User: The target is a bacterial DGQHR domain-containing protein.

Target sequence: MTYLAVCAQQSSEHQVLSFAATAADVLRFASIERIGRDAQGELRGFQRPQVAAHIREIRDYLEHPNSVLPNPIVVAFTDHVTVEDAGGGVIRLSIDISSGIPGLVVDGQQRLSALAEVDRDFQIFVSALICRDEAELRRQFVLINNTKPLPKSMIYELLPTVDNLPPRLSRRSVASDLTARLNFENTALKGYIKQHTCPEGIIADTVMQRIIMESLTNGVMREMIRSPKGVERCVRLVSNFFEAVKKVWPEAWHGQKPATSRLLHGAGIQAMGDVMEVLAQRSEARSVEDFREGLECLKHKTAWTSGEWELSGEIRRWNSLQNVNRDIALLKHYLIAIVKADQRKRRKAAPKHPLEPQAGTA

Starting minibinder sequence: MVSVKAYDEIIKFLKELKLFVGHDDMDQVIQLFEDLRDQAAEGQPRSLEEVLEMLGEVDTDDEEFKEIIKYLQKEVDRIARRLS

Structure prediction before any mutation:
Amino acid sequence: MTYLAVCAQQSSEHQVLSFAATAADVLRFASIERIGRDAQGELRGFQRPQVAAHIREIRDYLEHPNSVLPNPIVVAFTDHVTVEDAGGGVIRLSIDISSGIPGLVVDGQQRLSALAEVDRDFQIFVSALICRDEAELRRQFVLINNTKPLPKSMIYELLPTVDNLPPRLSRRSVASDLTARLNFENTALKGYIKQHTCPEGIIADTVMQRIIMESLTNGVMREMIRSPKGVERCVRLVSNFFEAVKKVWPEAWHGQKPATSRLLHGAGIQAMGDVMEVLAQRSEARSVEDFREGLECLKHKTAWTSGEWELSGEIRRWNSLQNVNRDIALLKHYLIAIVKADQRKRRKAAPKHPLEPQAGTA
Amino acid sequence: MVSVKAYDEIIKFLKELKLFVGHDDMDQVIQLFEDLRDQAAEGQPRSLEEVLEMLGEVDTDDEEFKEIIKYLQKEVDRIARRLS
Repeated sequence: MTYLAVCAQQSSEHQVLSFAATAADVLRFASIERIGRDAQGELRGFQRPQVAAHIREIRDYLEHPNSVLPNPIVVAFTDHVTVEDAGGGVIRLSIDISSGIPGLVVDGQQRLSALAEVDRDFQIFVSALICRDEAELRRQFVLINNTKPLPKSMIYELLPTVDNLPPRLSRRSVASDLTARLNFENTALKGYIKQHTCPEGIIADTVMQRIIMESLTNGVMREMIRSPKGVERCVRLVSNFFEAVKKVWPEAWHGQKPATSRLLHGAGIQAMGDVMEVLAQRSEARSVEDFREGLECLKHKTAWTSGEWELSGEIRRWNSLQNVNRDIALLKHYLIAIVKADQRKRRKAAPKHPLEPQAGTA
Repeated sequence: MVSVKAYDEIIKFLKELKLFVGHDDMDQVIQLFEDLRDQAAEGQPRSLEEVLEMLGEVDTDDEEFKEIIKYLQKEVDRIARRLS
């Protein structure tokens, strides 16, 4: 197969060529290998597993008549290619497919898989990297796959200004908008969230967006966001919750940072997101006072700045909790168990008064 | 046990790599190692095996970043063994 390409001079050790091809043509000269183990149990291959949901999202976007995919498919070769100067800064790339598939997809396998499912003559840019050997190809795989033109948080900050997004990115766009409003409007979290527009923030943007996206997908915000003034109501809900958190634990919040308080640490913030959801769904908490009352049961059973946690029979020093799956799961389970037990106790003890309306009808 | 010196070198490596990896979850990895460094300085060191396991468990919703974590585990192991 032969292509006319342009060469980017980047280093003396690499040739980088750019050309256009269809997904069908790319799959004739480049393969997608999955990570697996060989007969000796050693890891081989370096392609990430395809995520079926992400491929569907890209495919759904590609059904739009004005869709574009400007990002190239990156392919690497170690052999079976020849380059020939065609003049004027143009290179003739010849790819020999007579003995099999000579190239390897380094980046863009999900986009390539989505394009193949659409079954169109949709051309995409290909960046061809000619590597000296397989060790160099593996090195470039890691560097290329981990290098991005923009940080994801910066892309997420831009999403509210973009129309016709895939459903997953549409929820991310709403979550990014809510997070920005929480950080810049008069809320309990004003200035607390680390963003490219607020680098002095201490709460990770991605942690806050994750809490919001979970609520938009499976929680109280799913219906609330669609109601009149839904965005404003969702901002107020999260602000009211964290205002209550500040009232219950003022010393664990004010003047603190993740190293000195697990309440401001990614583990604490993420666990409290689940507490917010349990209070908002199960007891229909909405106001600062509703959340403060719901949080009271945790006040003296938490070790945010000192002491120890007892998590599923394990004693943990207060600052040994990390932003890792096991610790987050243990902390979530502990807090939610206490909150749910308190909710059951309060329901059983609550008197009904004939002259007062029942709380909590949605 | 992973020393404070080893953590300082690992944190330096991660901060340099962040310039090439434009992923915000790199900040979560850096924060993990800053926490572990501070705990080691307070007399609470961890074994290399524990550190590598914790790195593999860093909370992320990005499947692409999980592959980056596997690479980081190999490089952290290499740095820590070189300084032991």

Advisor: All structures and binding effects here are computed estimates that only experiments could confirm.

User: How would V58T change the interaction with the target?

Advisor: It is predicted to weaken it. The binder's loop residue Val58 only grazes the target's Asn323 and Val324. Threonine also brushes Asn325 as the binder shifts, but its hydroxyl gains no hydrogen bond to the target, so it may add polarity without a payoff. The starting design remains the reference for comparison.

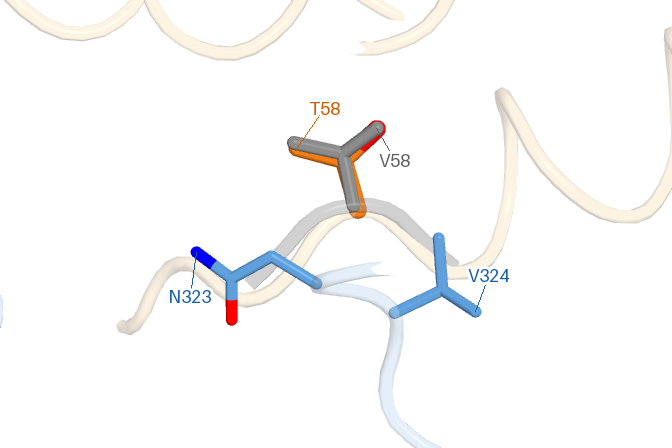
V58T beside target Asn323 and Val324, with the old side chain gray, the new one orange and target residues blue. These views use one predicted model apiece and draw its polar contacts as dashes; the text counts only contacts that most of the models share.

User: How does the D59P mutant fare against the reference?

Advisor: It fares better in the predictions and becomes the reference. In the binder's loop, Asp59 forms a salt bridge with target Arg210 and hydrogen bonds with Gln270 and the Asn323 backbone. Proline gives these up, keeps the packing against Asn323 and Ile328, and rests against Arg210. Its rigid ring may steady the loop, though the binder also shifts and gains contacts through its Phe13 and Glu16.

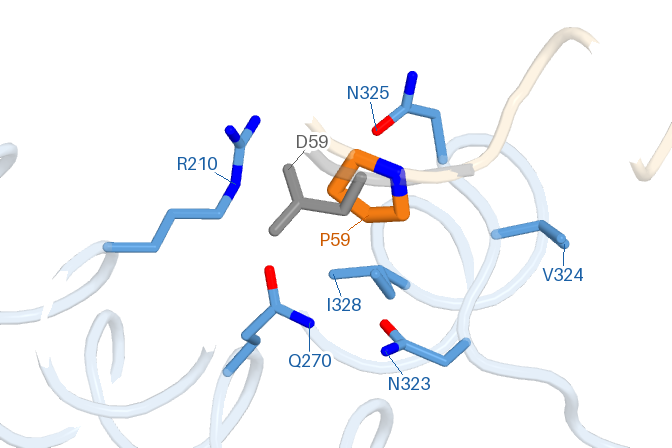
D59P among target Arg210, Gln270, Asn323 and Ile328.

User: Should I worry that E57D might wreck binding?

Advisor: No, it is expected to enhance it, and this mutant becomes the reference. Glu57, in the binder's third helix, already hydrogen-bonds to target Asn325 and the Arg326 backbone. Aspartate keeps those bonds, adds side-chain bonds to Asn325 and packs against Val324 and Asn325. The shorter side chain seems to seat the carboxylate better, even as the recent contacts of binder Phe13 and Glu16 disappear.

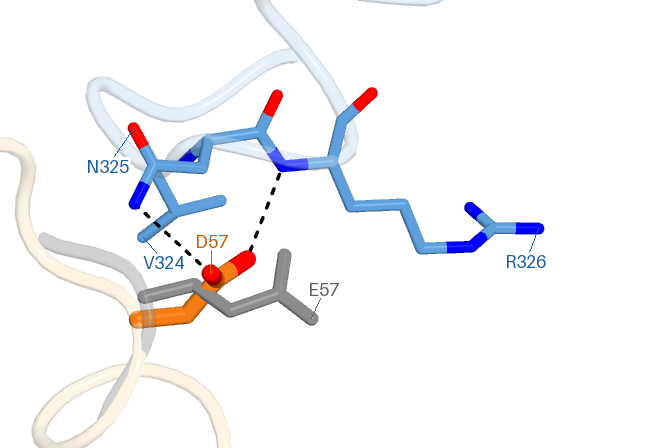
E57D beside target Val324, Asn325 and Arg326.

User: Is F20I likely to make the binder stickier?

Advisor: No, predicted binding is about unchanged, so Phe20 stays. This first-helix ring lies against target Ile35 and Phe141, whereas isoleucine only skims Phe46. That aromatic packing appears dispensable.

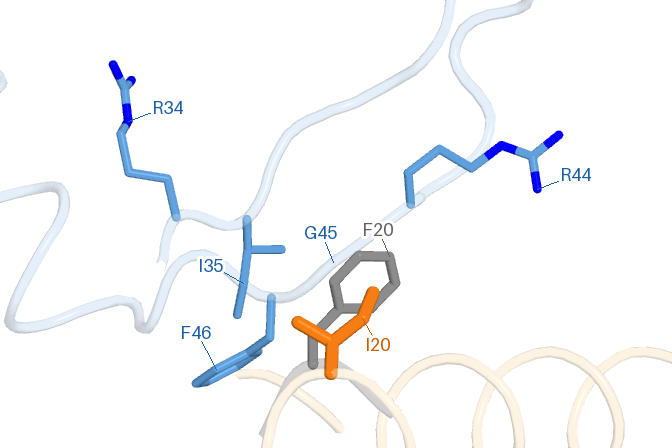
F20I near target Ile35 and Phe46.

User: What would E64D do to the interaction?

Advisor: It likely wouldn't change it, by the predictions. Neither acid holds a lasting target contact from this spot in the binder's fourth helix, which may be why length matters little. Glu64 stays.

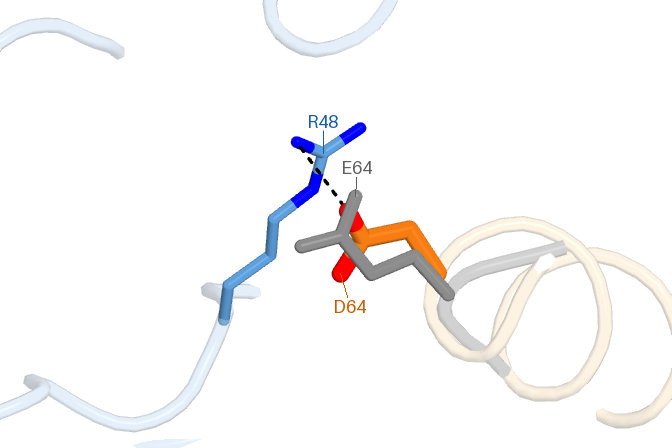
E64D near target Arg48.

User: Briefly, how does D35Q compare with the reference?

Advisor: It is predicted to fare worse, so Asp35 stays. From the binder's second helix, aspartate hydrogen-bonds to target His265. Glutamine bonds to Arg262 instead, and binder Phe20 and Pro59 lose some packing as the pose moves. A negative charge probably suits this basic neighborhood better than a longer, neutral amide.

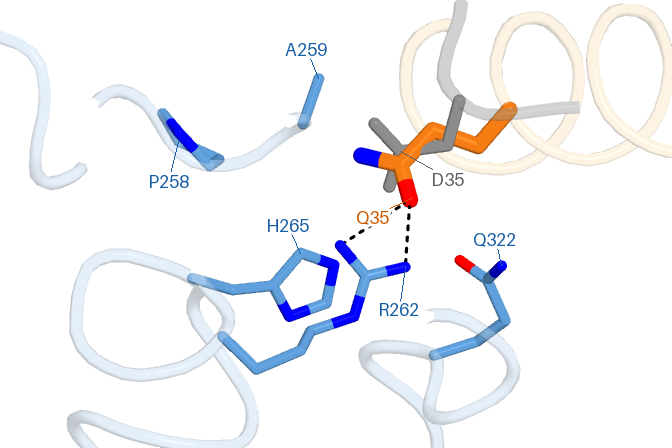
D35Q among target Arg262, His265 and Gln322.

User: I'm worried E64Y might wreck binding. Should I be?

Advisor: No, it seems to leave modelled binding alone. Like the binder's glutamate, tyrosine finds no stable partner on the target, so the ring has nothing obvious to add. The reference is unchanged.

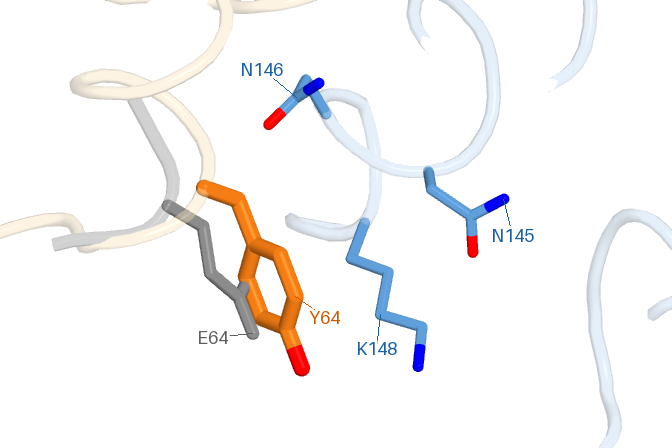
E64Y near target Asn145, Asn146 and Lys148.

User: Would D57A make the binder stickier toward the target?

Advisor: No, it is predicted to be far less sticky. Alanine retains the main-chain bonds to target Asn325 and the packing on Val324, but loses every side-chain hydrogen bond to Asn325 and Arg326. That points to the carboxylate as an anchor, and the binder keeps Asp57.

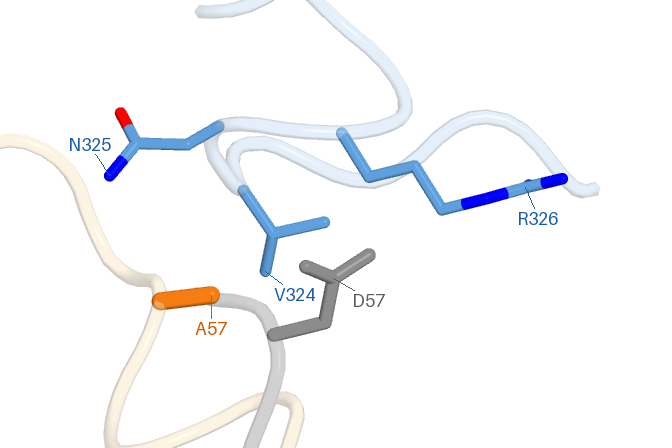
D57A beside target Val324, Asn325 and Arg326.

User: How would E42S change the interaction?

Advisor: No real change is predicted. Glu42, in the binder's second helix, hardly reaches target Asn319, and serine has no consistent contact, so there is apparently little to lose. Glu42 stays.

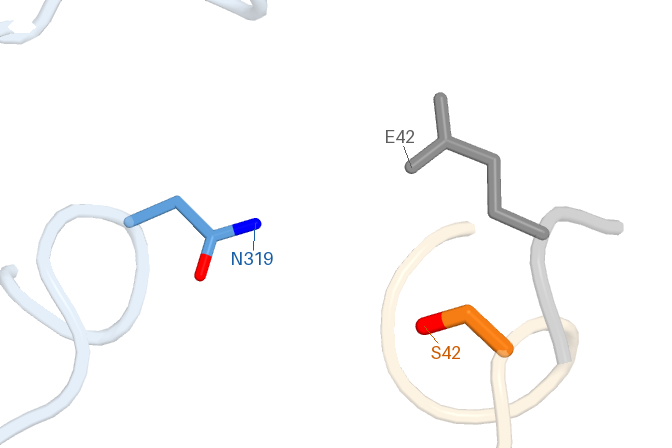
E42S near target Asn319.

User: How does the G22W mutant fare?

Advisor: About equally, by the computed estimate. The binder's loop residue Gly22 just brushes target Arg48, while tryptophan lies against Pro151 and His196. Binder Phe20 and Gln44 lose packing as the pose shifts, perhaps cancelling the gain. The substitution is not kept.

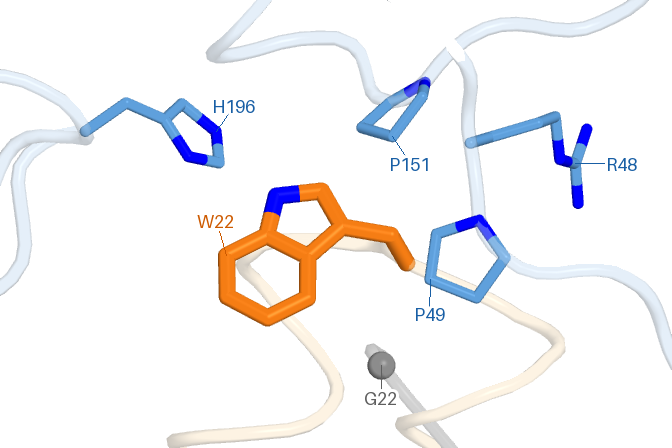
G22W among target Arg48, Pro151 and His196.

User: Is there reason to fear that E67Y harms binding?

Advisor: No, predicted binding stays about level. Neither side chain engages the target steadily from this position in the binder's fourth helix, and Glu67 remains.

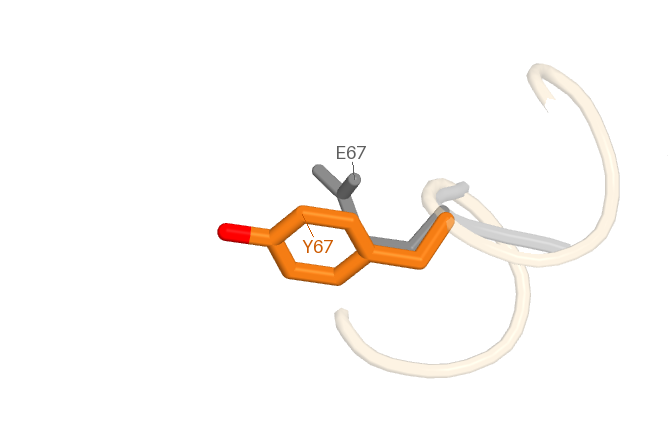
E67Y, with no target residue close enough to draw.

User: Are F20Q, G22D and Y71E together likely to make the binder stickier?

Advisor: No, it is expected to bind about as well, so none is kept. Binder Gln20 gives up phenylalanine's packing and only grazes target Arg44, while binder Asp22 lightly touches target Pro151 and His196. In the binder's fourth helix, Glu71 packs against target Phe46, where tyrosine has no steady contact. Gains and losses may balance, but their separate effects are unclear.

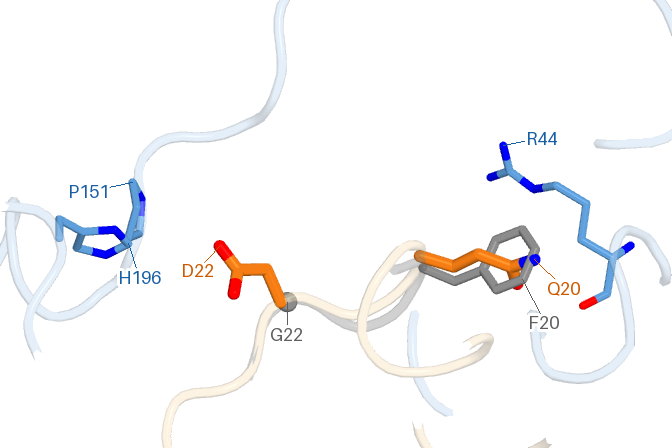
F20Q and G22D near target Arg44, Pro151 and His196.

User: How would D57L affect the interaction?

Advisor: It is predicted to weaken it greatly, so the binder's Asp57 stays. Leucine still packs on target Val324 and keeps a backbone pairing with Asn325, but its side chain cannot hydrogen-bond to Asn325 or Arg326. Together with alanine, this suggests that nonpolar groups, small or bulky, cannot replace the carboxylate.

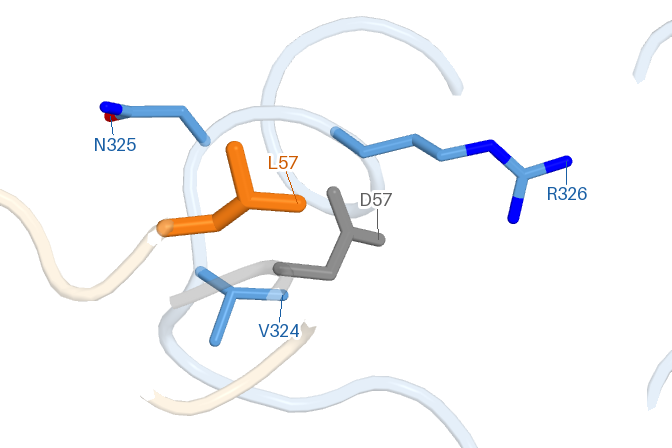
D57L beside target Val324, Asn325 and Arg326.

User: In short, how does Q44H fare against the reference?

Advisor: It fares better in the predictions and becomes the reference. The binder's loop residue Gln44 rests against target Arg317. Histidine keeps that packing and adds a hydrogen bond, perhaps because its ring holds a polar nitrogen in a suitable place. The gain comes despite some lost packing at binder Phe20 and Pro59.

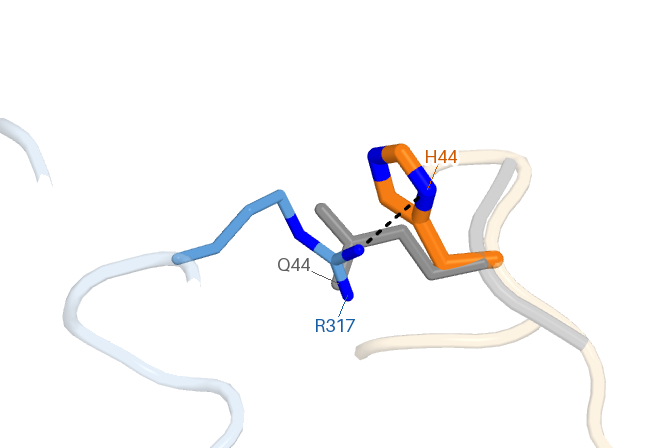
Q44H beside target Arg317.

User: Should I worry that combining L17V, D27Y and Q28P might wreck binding?

Advisor: No, they are predicted to enhance it, and all are carried forward. In the binder's second helix, Asp27 scarcely reaches target Lys194, whereas tyrosine packs against Lys194 and Ala204. Binder Pro28 loses glutamine's hydrogen bonds to target Thr206 and Asn323, and Val17, in the first helix, loses leucine's contact with target Phe46. The tyrosine packing is a plausible benefit, but the pose also shifts and no substitution can be credited alone.

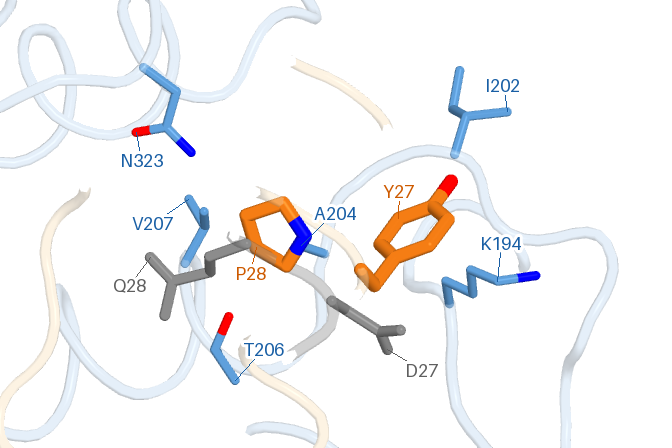
D27Y and Q28P among target Lys194, Ala204, Thr206 and Asn323.

User: Which design is best overall?

Advisor: The one carrying L17V, D27Y, Q28P, Q44H, E57D and D59P. It is predicted to bind far better than the start, with a confidently modelled interface.

Final sequence: MVSVKAYDEIIKFLKEVKLFVGHDDMYPVIQLFEDLRDQAAEGHPRSLEEVLEMLGDVPTDDEEFKEIIKYLQKEVDRIARRLS

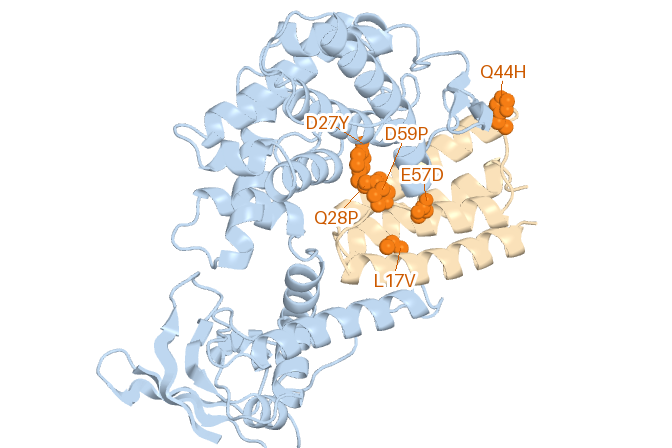
The final complex, with the target pale blue, the binder pale orange and side chains that differ from the start as orange spheres.

User: What does this target want from a binder?

Advisor: Above all, the predictions favor a close fit to the target's stretch from Gln322 to Arg326. Aspartate at binder position 57 supplies hydrogen bonds there and does better than glutamate. Beside it, valine is preferred to threonine at 58, and proline to aspartate at 59. The binder's Leu32, Leu36 and Met54 pack against target Gln322 in the final model, though no mutant tests them.

The predictions also favor aspartate at binder position 35, which ends up salt-bridged to target Arg262, and histidine at 44, against target Arg317. Binder Val17, Tyr27 and Pro28 are supported only as a set, and the substitutions tried at 20, 22, 42, 64, 67 and 71 bring no clear gain. The changes the predictions argue against are threonine at 58, a neutral amide at 35 and, most strongly, a nonpolar side chain at 57.